# Editing a minibinder against a 2-dehydropantoate 2-reductase domain protein

The target is a 2-dehydropantoate 2-reductase N-terminal domain-containing protein from Pseudomonadota.

Target sequence: MRVLVLGAGATGGYYGARMIQSGADVTFLVRAARATALDRNGLHVRAIRDPVHTRVRAVSSIAGATPFDLVLLSCKAYDLGTAIDAIRPAMETGACVLPLLNGVRHLDTLDAAFGKQKVLGGLCHISVTLDTDGSIRQVGTIDRLTFGRRSG

Starting binder sequence: STITYVDYDESEDDEDIMEKIEKKAKEEAKKEGKKGPHSFEFILRDDDGNPVVIDLTLDEDGSVKFQFDLSSNNLKKVFKYFLLLLKLLLN

Computed backbone of the complex, before any changes:
């Protein structure tokens, strides 16, 4: 399964790293400076259990990329429009999106952009932060992941 | 209503186990005849014998929801199941 993760912030970086460790083909879509840092340093997750330090594929463009099966989306609500524009090439070649955002208002916007059948339901409860060195730090033991297909 | 399921035979093919979980949940929901929602708890074993717990909810409108409590589970195995269940949902 080929997974595109939009950004390498606290939530996306954490779950992206966990998916890599479990055998997924993960690509991070990030700005050029973050891509350079990740290429140099890898991605470090300082977790309470099972810390991760892994090489990652990070790119600043997905034009001409091999199709993705899944887009993982974890952004602030005010960034949603920019996020939709960035992932649109992947969605146009057949990916589904799993949003890990707070609330439900973003689902209407994603449905309008991509069609309800391409938008999964998602929710996470996790305490993670992005440190200034680009590592991800888990600061609490709560880690719950909910996902699924909304009504057909 | 909540139904809890415990253990089935260890399998080397995790993909088949995930398909069996969804199929079994649908069969039990149909047998009950209730409109829903139906909730199930499946307990699997990792290679070390530690439990991996998967909560599943089926609604009458065709929605399917999985929930993993990663604070108590083997993280590598749980994320492997997460990827396999995503693959099933995408089909």

All structures and outcomes here are computational predictions, not laboratory measurements.

## Round 1: S71→N, L75→R, F82→E

In the starting binder, S71 hydrogen-bonds to target R49 and D143, L75 touches target R49 and D50, and F82 meets a hydrophobic patch of target M19, L98, L145 and F147. In this variant, predicted recognition of the target is far poorer.

Binder N71 reaches target T141, and R75 pairs with target D50 but nears the positive R18 and R49. E82 keeps only target L145 and F147, where burying a carboxylate is probably costly.

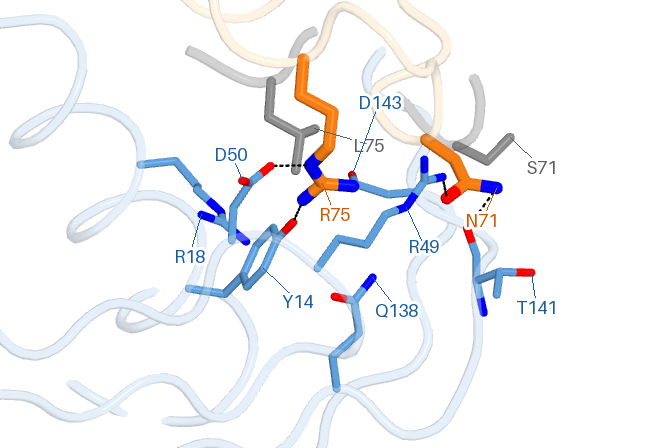
L75→R and S71→N, with old side chains in gray, new ones in orange, and target residues including R49, D50 and T141 in blue. Only one of the repeated predictions is pictured each time, with dashes for its possible hydrogen bonds; the description keeps to bonds found in a majority of the models.

## Round 2: K65→R, D69→I, F82→Y

On binder strand 4, K65 touches target T146 and D69 grazes target D143 and R144; F82, on helix 2, faces the hydrophobic patch. With these edits, the binder's modelled hold on the target is weaker.

Binder R65 shifts to target G148, I69 makes no lasting contact, and Y82 loses target M19 and L98. Lost hydrogen bonds to target T146 and D143 may contribute.

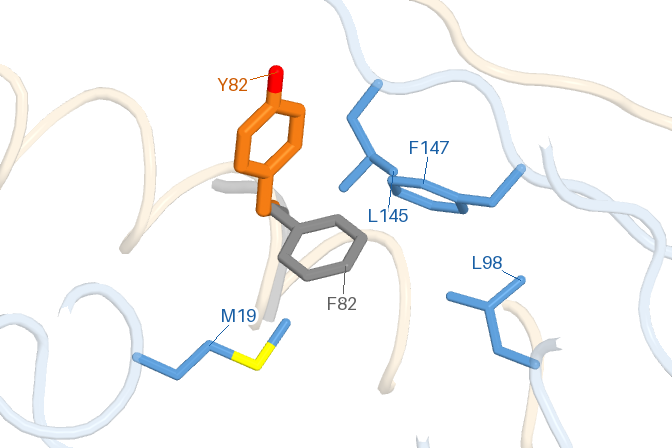
F82→Y with target M19, L98, L145 and F147.

## Round 3: F66→Q, L70→F, L75→F

Binder F66 pairs its backbone with target F147 and rests against that residue. Binder L70 hydrogen-bonds to target R49 and D143, and L75 touches target R49 and D50. Built from the running best, the variant is predicted to be much the weaker binder.

No reliable binding arrangement emerges. Losing the ring at binder position 66 is a plausible but unisolated cause.

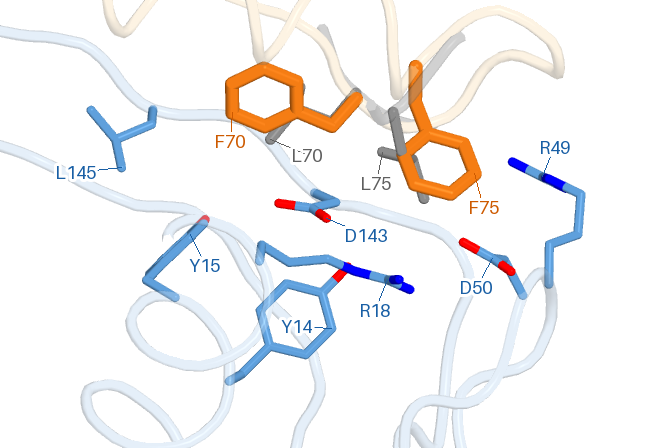
L70→F and L75→F with target Y15, R49, D50 and D143.

## Round 4: S63→Q, L83→D, L90→F

Binder S63 touches target R150, L83 lies against target M19, S22 and A24, and L90 meets target D69 and C96. Introduced into the binder, these edits severely compromise predicted affinity.

Binder Q63 only skims the surface, D83 touches just target M1, and F90 meets target C96 and L120. Binder V64 loses its backbone bond to target R149. Aspartate probably suits the largely nonpolar site at binder position 83 poorly.

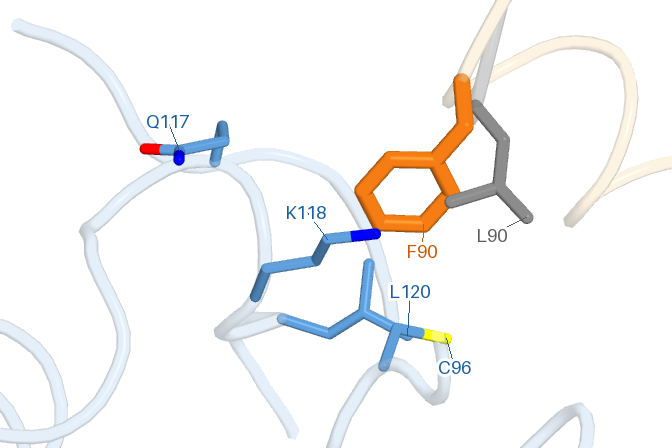
L90→F with target C96 and L120, the old binder overlaid on the new pose.

## Round 5: S72→W, N73→Q, F82→R

In the binder's loop, S72 grazes target R49 and N73 makes a backbone hydrogen bond to it; F82 covers the hydrophobic patch. With these edits, binding is expected to decrease relative to the running best.

Binder W72 and Q73 both hydrogen-bond to target R49. R82 forms a salt bridge with target D143, which apparently does not repay placing a charge beside target L145 and F147.

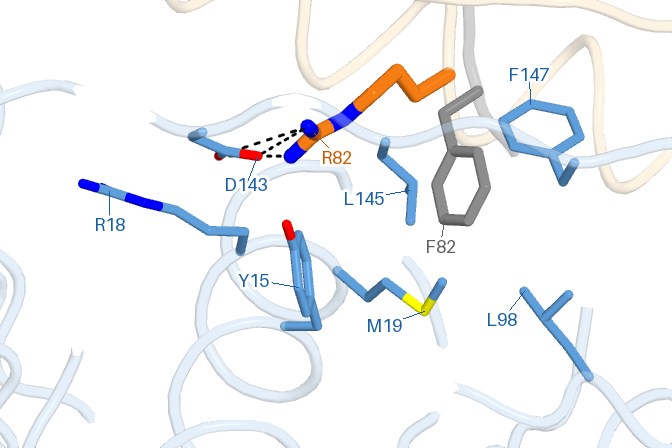
F82→R with target Y15, D143, L145 and F147.

## Round 6: N73→D, F82→Y, L86→I

Binder N73 hydrogen-bonds to target R49, while F82 and L86 both lean on target F147. In this variant, computed recognition of the target is far poorer.

Binder D73 gains a salt bridge with target R49 and I86 adds target L70, but Y82 again loses target M19 and L98. Binder L89 loses its bond to target R149, suggesting that the hydroxyl or the β-branched isoleucine unsettles helix 2.

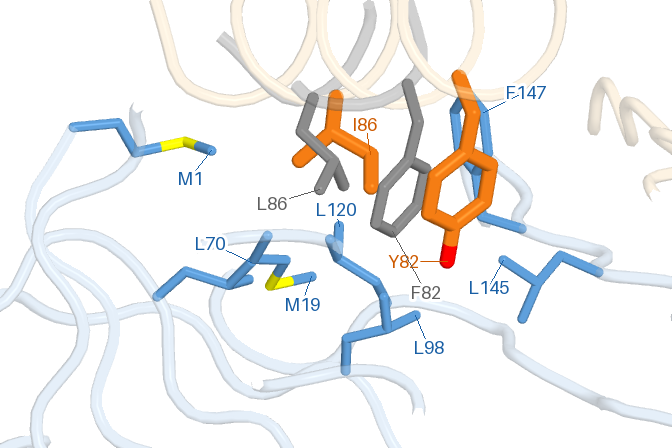
F82→Y and L86→I with target M19, L70, L98 and F147.

## Round 7: F68→K, L70→V, L83→M

Binder F68 pairs its backbone with target L145 and contacts target F147; binder L70 adjoins target D143, and L83 target M19. With these edits, the binder's predicted hold is much weaker.

The binder cannot be placed with confidence. Lysine beside the target's hydrophobic strand is a likely liability, though the other edits may share responsibility.

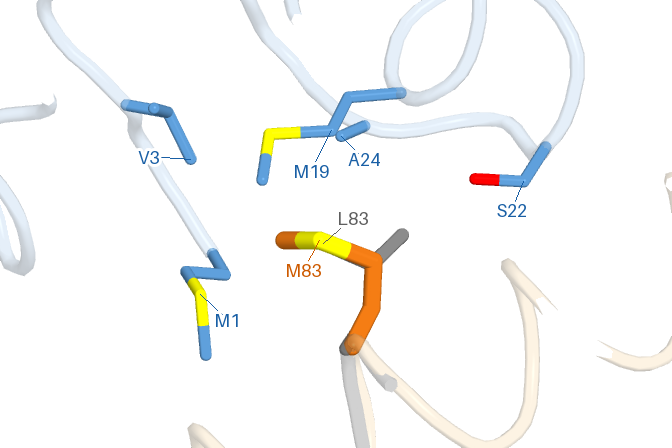
L83→M with target M19, S22 and A24.

## Round 8: F66→T, N73→D, L90→R

Binder F66 rests on target F147, N73 bonds to target R49, and L90 touches target D69 and C96. Made from the running best, this variant is modelled as by far the weaker binder.

Binder T66 preserves the backbone pairing but loses the packing against target F147. Salt bridges from binder D73 to target R49 and from R90 to target D69 seem unable to replace that nonpolar contact.

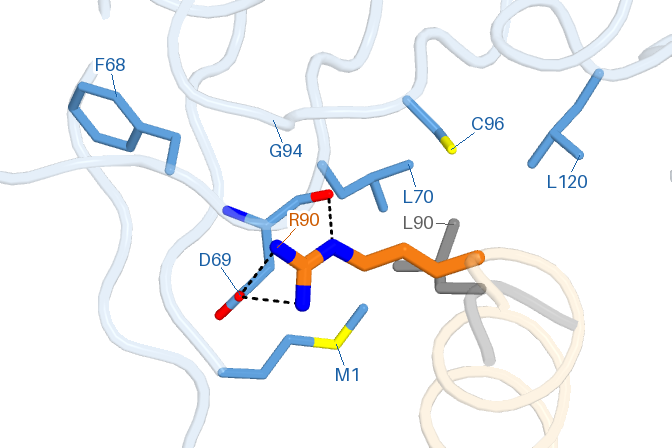
L90→R with target D69, L70 and C96.

## Round 9: F66→N, L75→F, L90→Q

Binder F66 contacts target F147, L75 meets target R49 and D50, and L90 lies by target D69 and C96. Together, the edits give a computed affinity that is greatly compromised.

The pose is too uncertain to assign contacts. Another polar replacement of binder F66 accompanies a large loss, suggesting that its ring matters.

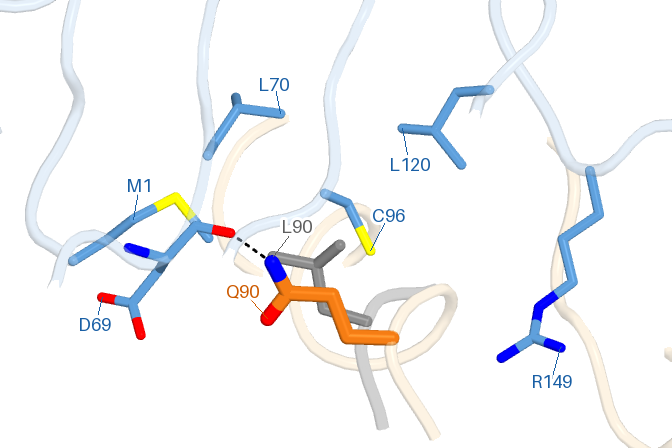
L90→Q with target D69, L70 and C96.

## Round 10: L70→I, K80→L, L86→R

Binder L70 pairs with target D143, K80 grazes target S22, and L86 sits on target F147. Once these edits are made, binding is expected to fall sharply relative to the running best.

No dependable complex is obtained. Arginine at binder position 86 would point a charge into the hydrophobic patch, a plausible cause.

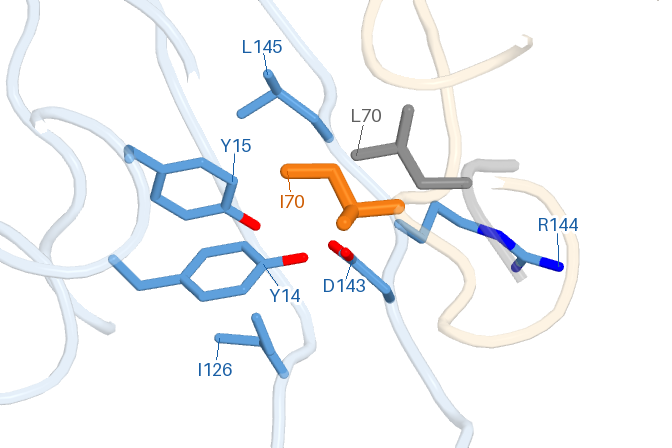
L70→I with target Y15, D143 and L145, the variant overlaid on the earlier pose.

## Round 11: L70→F, N73→P, F82→S

Binder L70 contacts target D143 and, like N73, makes a backbone hydrogen bond to target R49; F82 spans the hydrophobic patch. In this variant, predicted recognition of the target is better, and all three edits enter the running best.

Binder F70 keeps the backbone pairing with target D143 and adds packing against target Y15 and L145. P73 scarcely reaches target R49, S82 touches only target F147, and binder F79 gains target M19. The new ring may supply the benefit, while proline may stiffen the loop and the small serine may fit where longer polar side chains do not. None is tested alone.

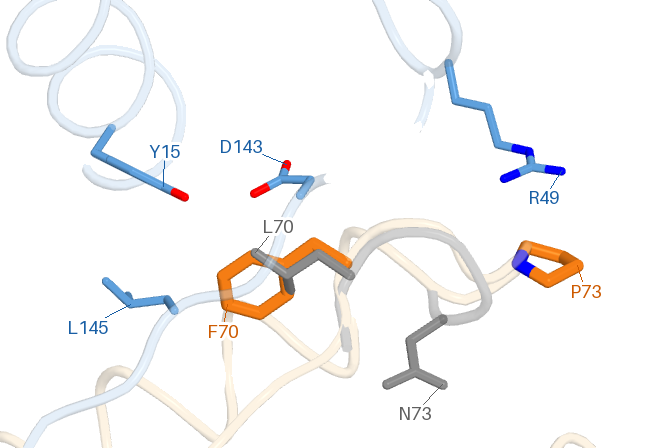
L70→F and N73→P with target Y15, R49, D143 and L145.

## Round 12: D61→E, P73→K, L89→K

Binder D61 contacts target S151 and G152, and P73 grazes target R49. L89 lies on target F147 and G148 and hydrogen-bonds to target R149. With these edits, the binder's modelled hold is far weaker.

The binder finds no well-defined position. Lysine may be repelled by target R49 at one site and poorly accommodated on target F147 at the other.

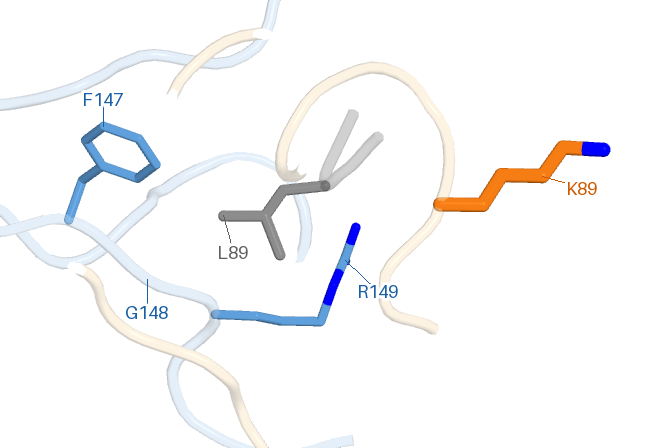
L89→K with target F147, G148 and R149, the variant overlaid on the earlier pose.

## Round 13: F68→S, F79→D, L89→F

Binder F68 and L89 both contact target F147, while F79 rests against target Y15, R18 and M19. Built from the running best, the variant is predicted to be much the weaker binder.

Its contacts cannot be read reliably. Removing aromatic rings from both strand and helix probably strips away too much nonpolar surface.

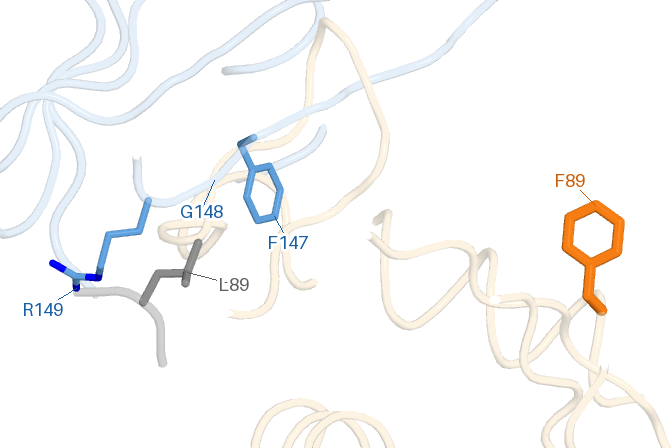
L89→F with target F147, G148 and R149, the variant superposed on the earlier pose.

## Round 14: V64→L, K65→W, L75→R

Binder V64 pairs its backbone with target R149, K65 touches target T146, and L75 now meets target R18 and R49. Introduced into the binder, these edits improve predicted affinity, and all are carried forward.

Binder W65 spreads over target G121, T146, F147, G148 and R150, where the glycines plausibly leave room for a flat indole. Binder R75 and K76 both form salt bridges with target D50, although R75 is near the like-charged target R49. L64 makes only glancing contact, so the other edits are likelier contributors. L75→R also appears in round 1, suggesting that its companions drive the loss there.

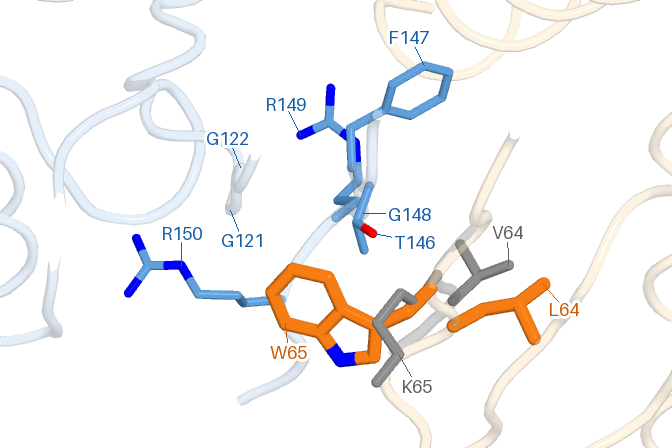
K65→W and V64→L with target G121, T146, G148, R149 and R150.

## Round 15: M18→A, S82→F, L86→I

Binder M18, in helix 1, has no stable target contact. S82 grazes target F147, and L86 nestles among target L70, L98 and F147. With these edits, binding is expected to decrease greatly relative to the running best.

Binder F82 regains target M19 and L145, I86 exchanges target L98 for M1, and A18 stays off the interface. Isoleucine may fit poorly, as suspected in round 6, or alanine may loosen the binder's own fold.

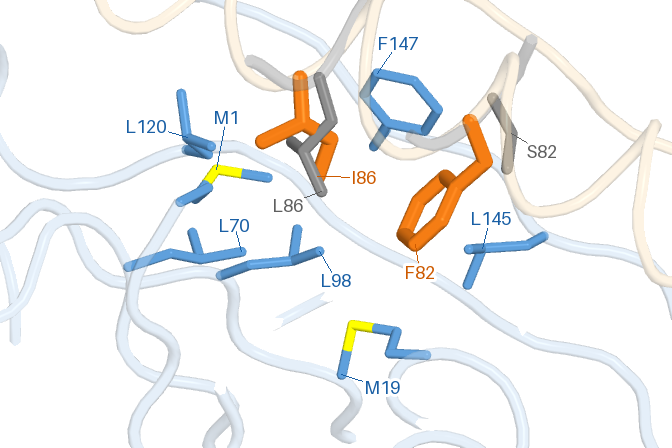
L86→I and S82→F with target M1, M19, L70, L98 and F147.

## Round 16: F66→A, F68→L, F79→H

Binder F66 and F68 lean on target F147, and F79 covers target Y15, R18, M19 and S22. In this variant, modelled recognition of the target is far poorer.

Binder A66 and L68 retain their backbone bonds and still touch target F147, but H79 keeps only target R18. Strand pairing appears insufficient without large nonpolar side chains around it.

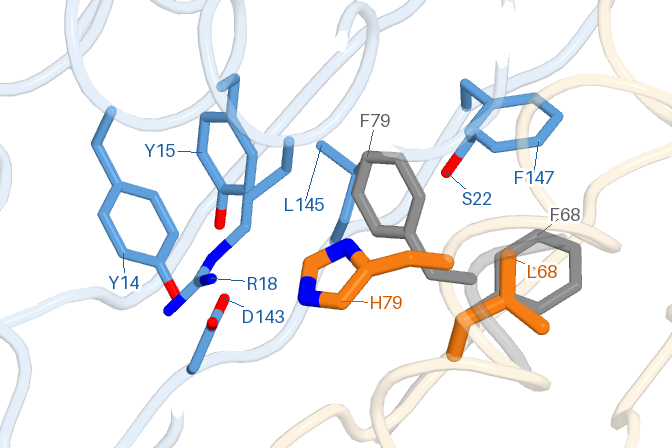
F79→H and F68→L with target Y15, R18, L145 and F147.

## Round 17: V6→D, S72→Q, S82→F

Binder V6, in strand 1, makes no persistent target contact; S72 skims target R49, and S82 target F147. With these edits, the binder's predicted hold is about unchanged, and the running best is retained.

Binder D6 remains off the interface, Q72 makes a backbone hydrogen bond to target R49, and F82 meets target M19, L145 and F147. These gains may be offset as binder F79 loses target M19 and K76 loses target D50. Since S82→F is tolerated here, M18→A or L86→I more likely explains round 15.

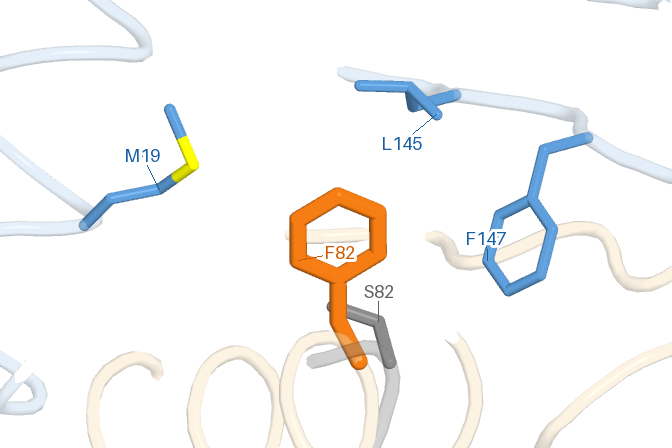
S82→F with target M19, L145 and F147.

## The design with V64→L, K65→W, L70→F, N73→P, L75→R and F82→S

The overall best design combines rounds 11 and 14. It is predicted to bind far better than the start, with a confidently modelled interface.

Final binder sequence: STITYVDYDESEDDEDIMEKIEKKAKEEAKKEGKKGPHSFEFILRDDDGNPVVIDLTLDEDGSLWFQFDFSSPNRKKVFKYSLLLLKLLLN

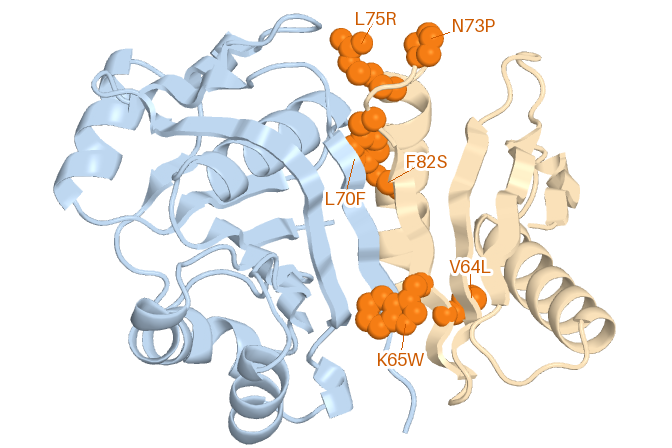
The final complex, with the target in pale blue, the binder in pale orange and side chains that differ from the start as orange spheres.

The predictions favor a binder strand and loop that pair with the backbone of target D143, L145 and F147, supported by aromatic side chains: F66 and F68 on target F147, F70 by target Y15 and L145, and W65 over target G121 and G148. On binder helix 2, they favor F79 against the target helix, leucines at 83, 86, 89 and 90, and positive residues at 75 and 76 facing target D50. Binder position 82 accepts serine or phenylalanine.

Because edits always come in groups, individual preferences remain inferences. The predictions argue against small or polar replacements at binder positions 66, 68 and 79, charges in place of those leucines, isoleucine at 86, and glutamate, arginine or tyrosine at 82. They favor added salt bridges only where the hydrophobic packing is preserved.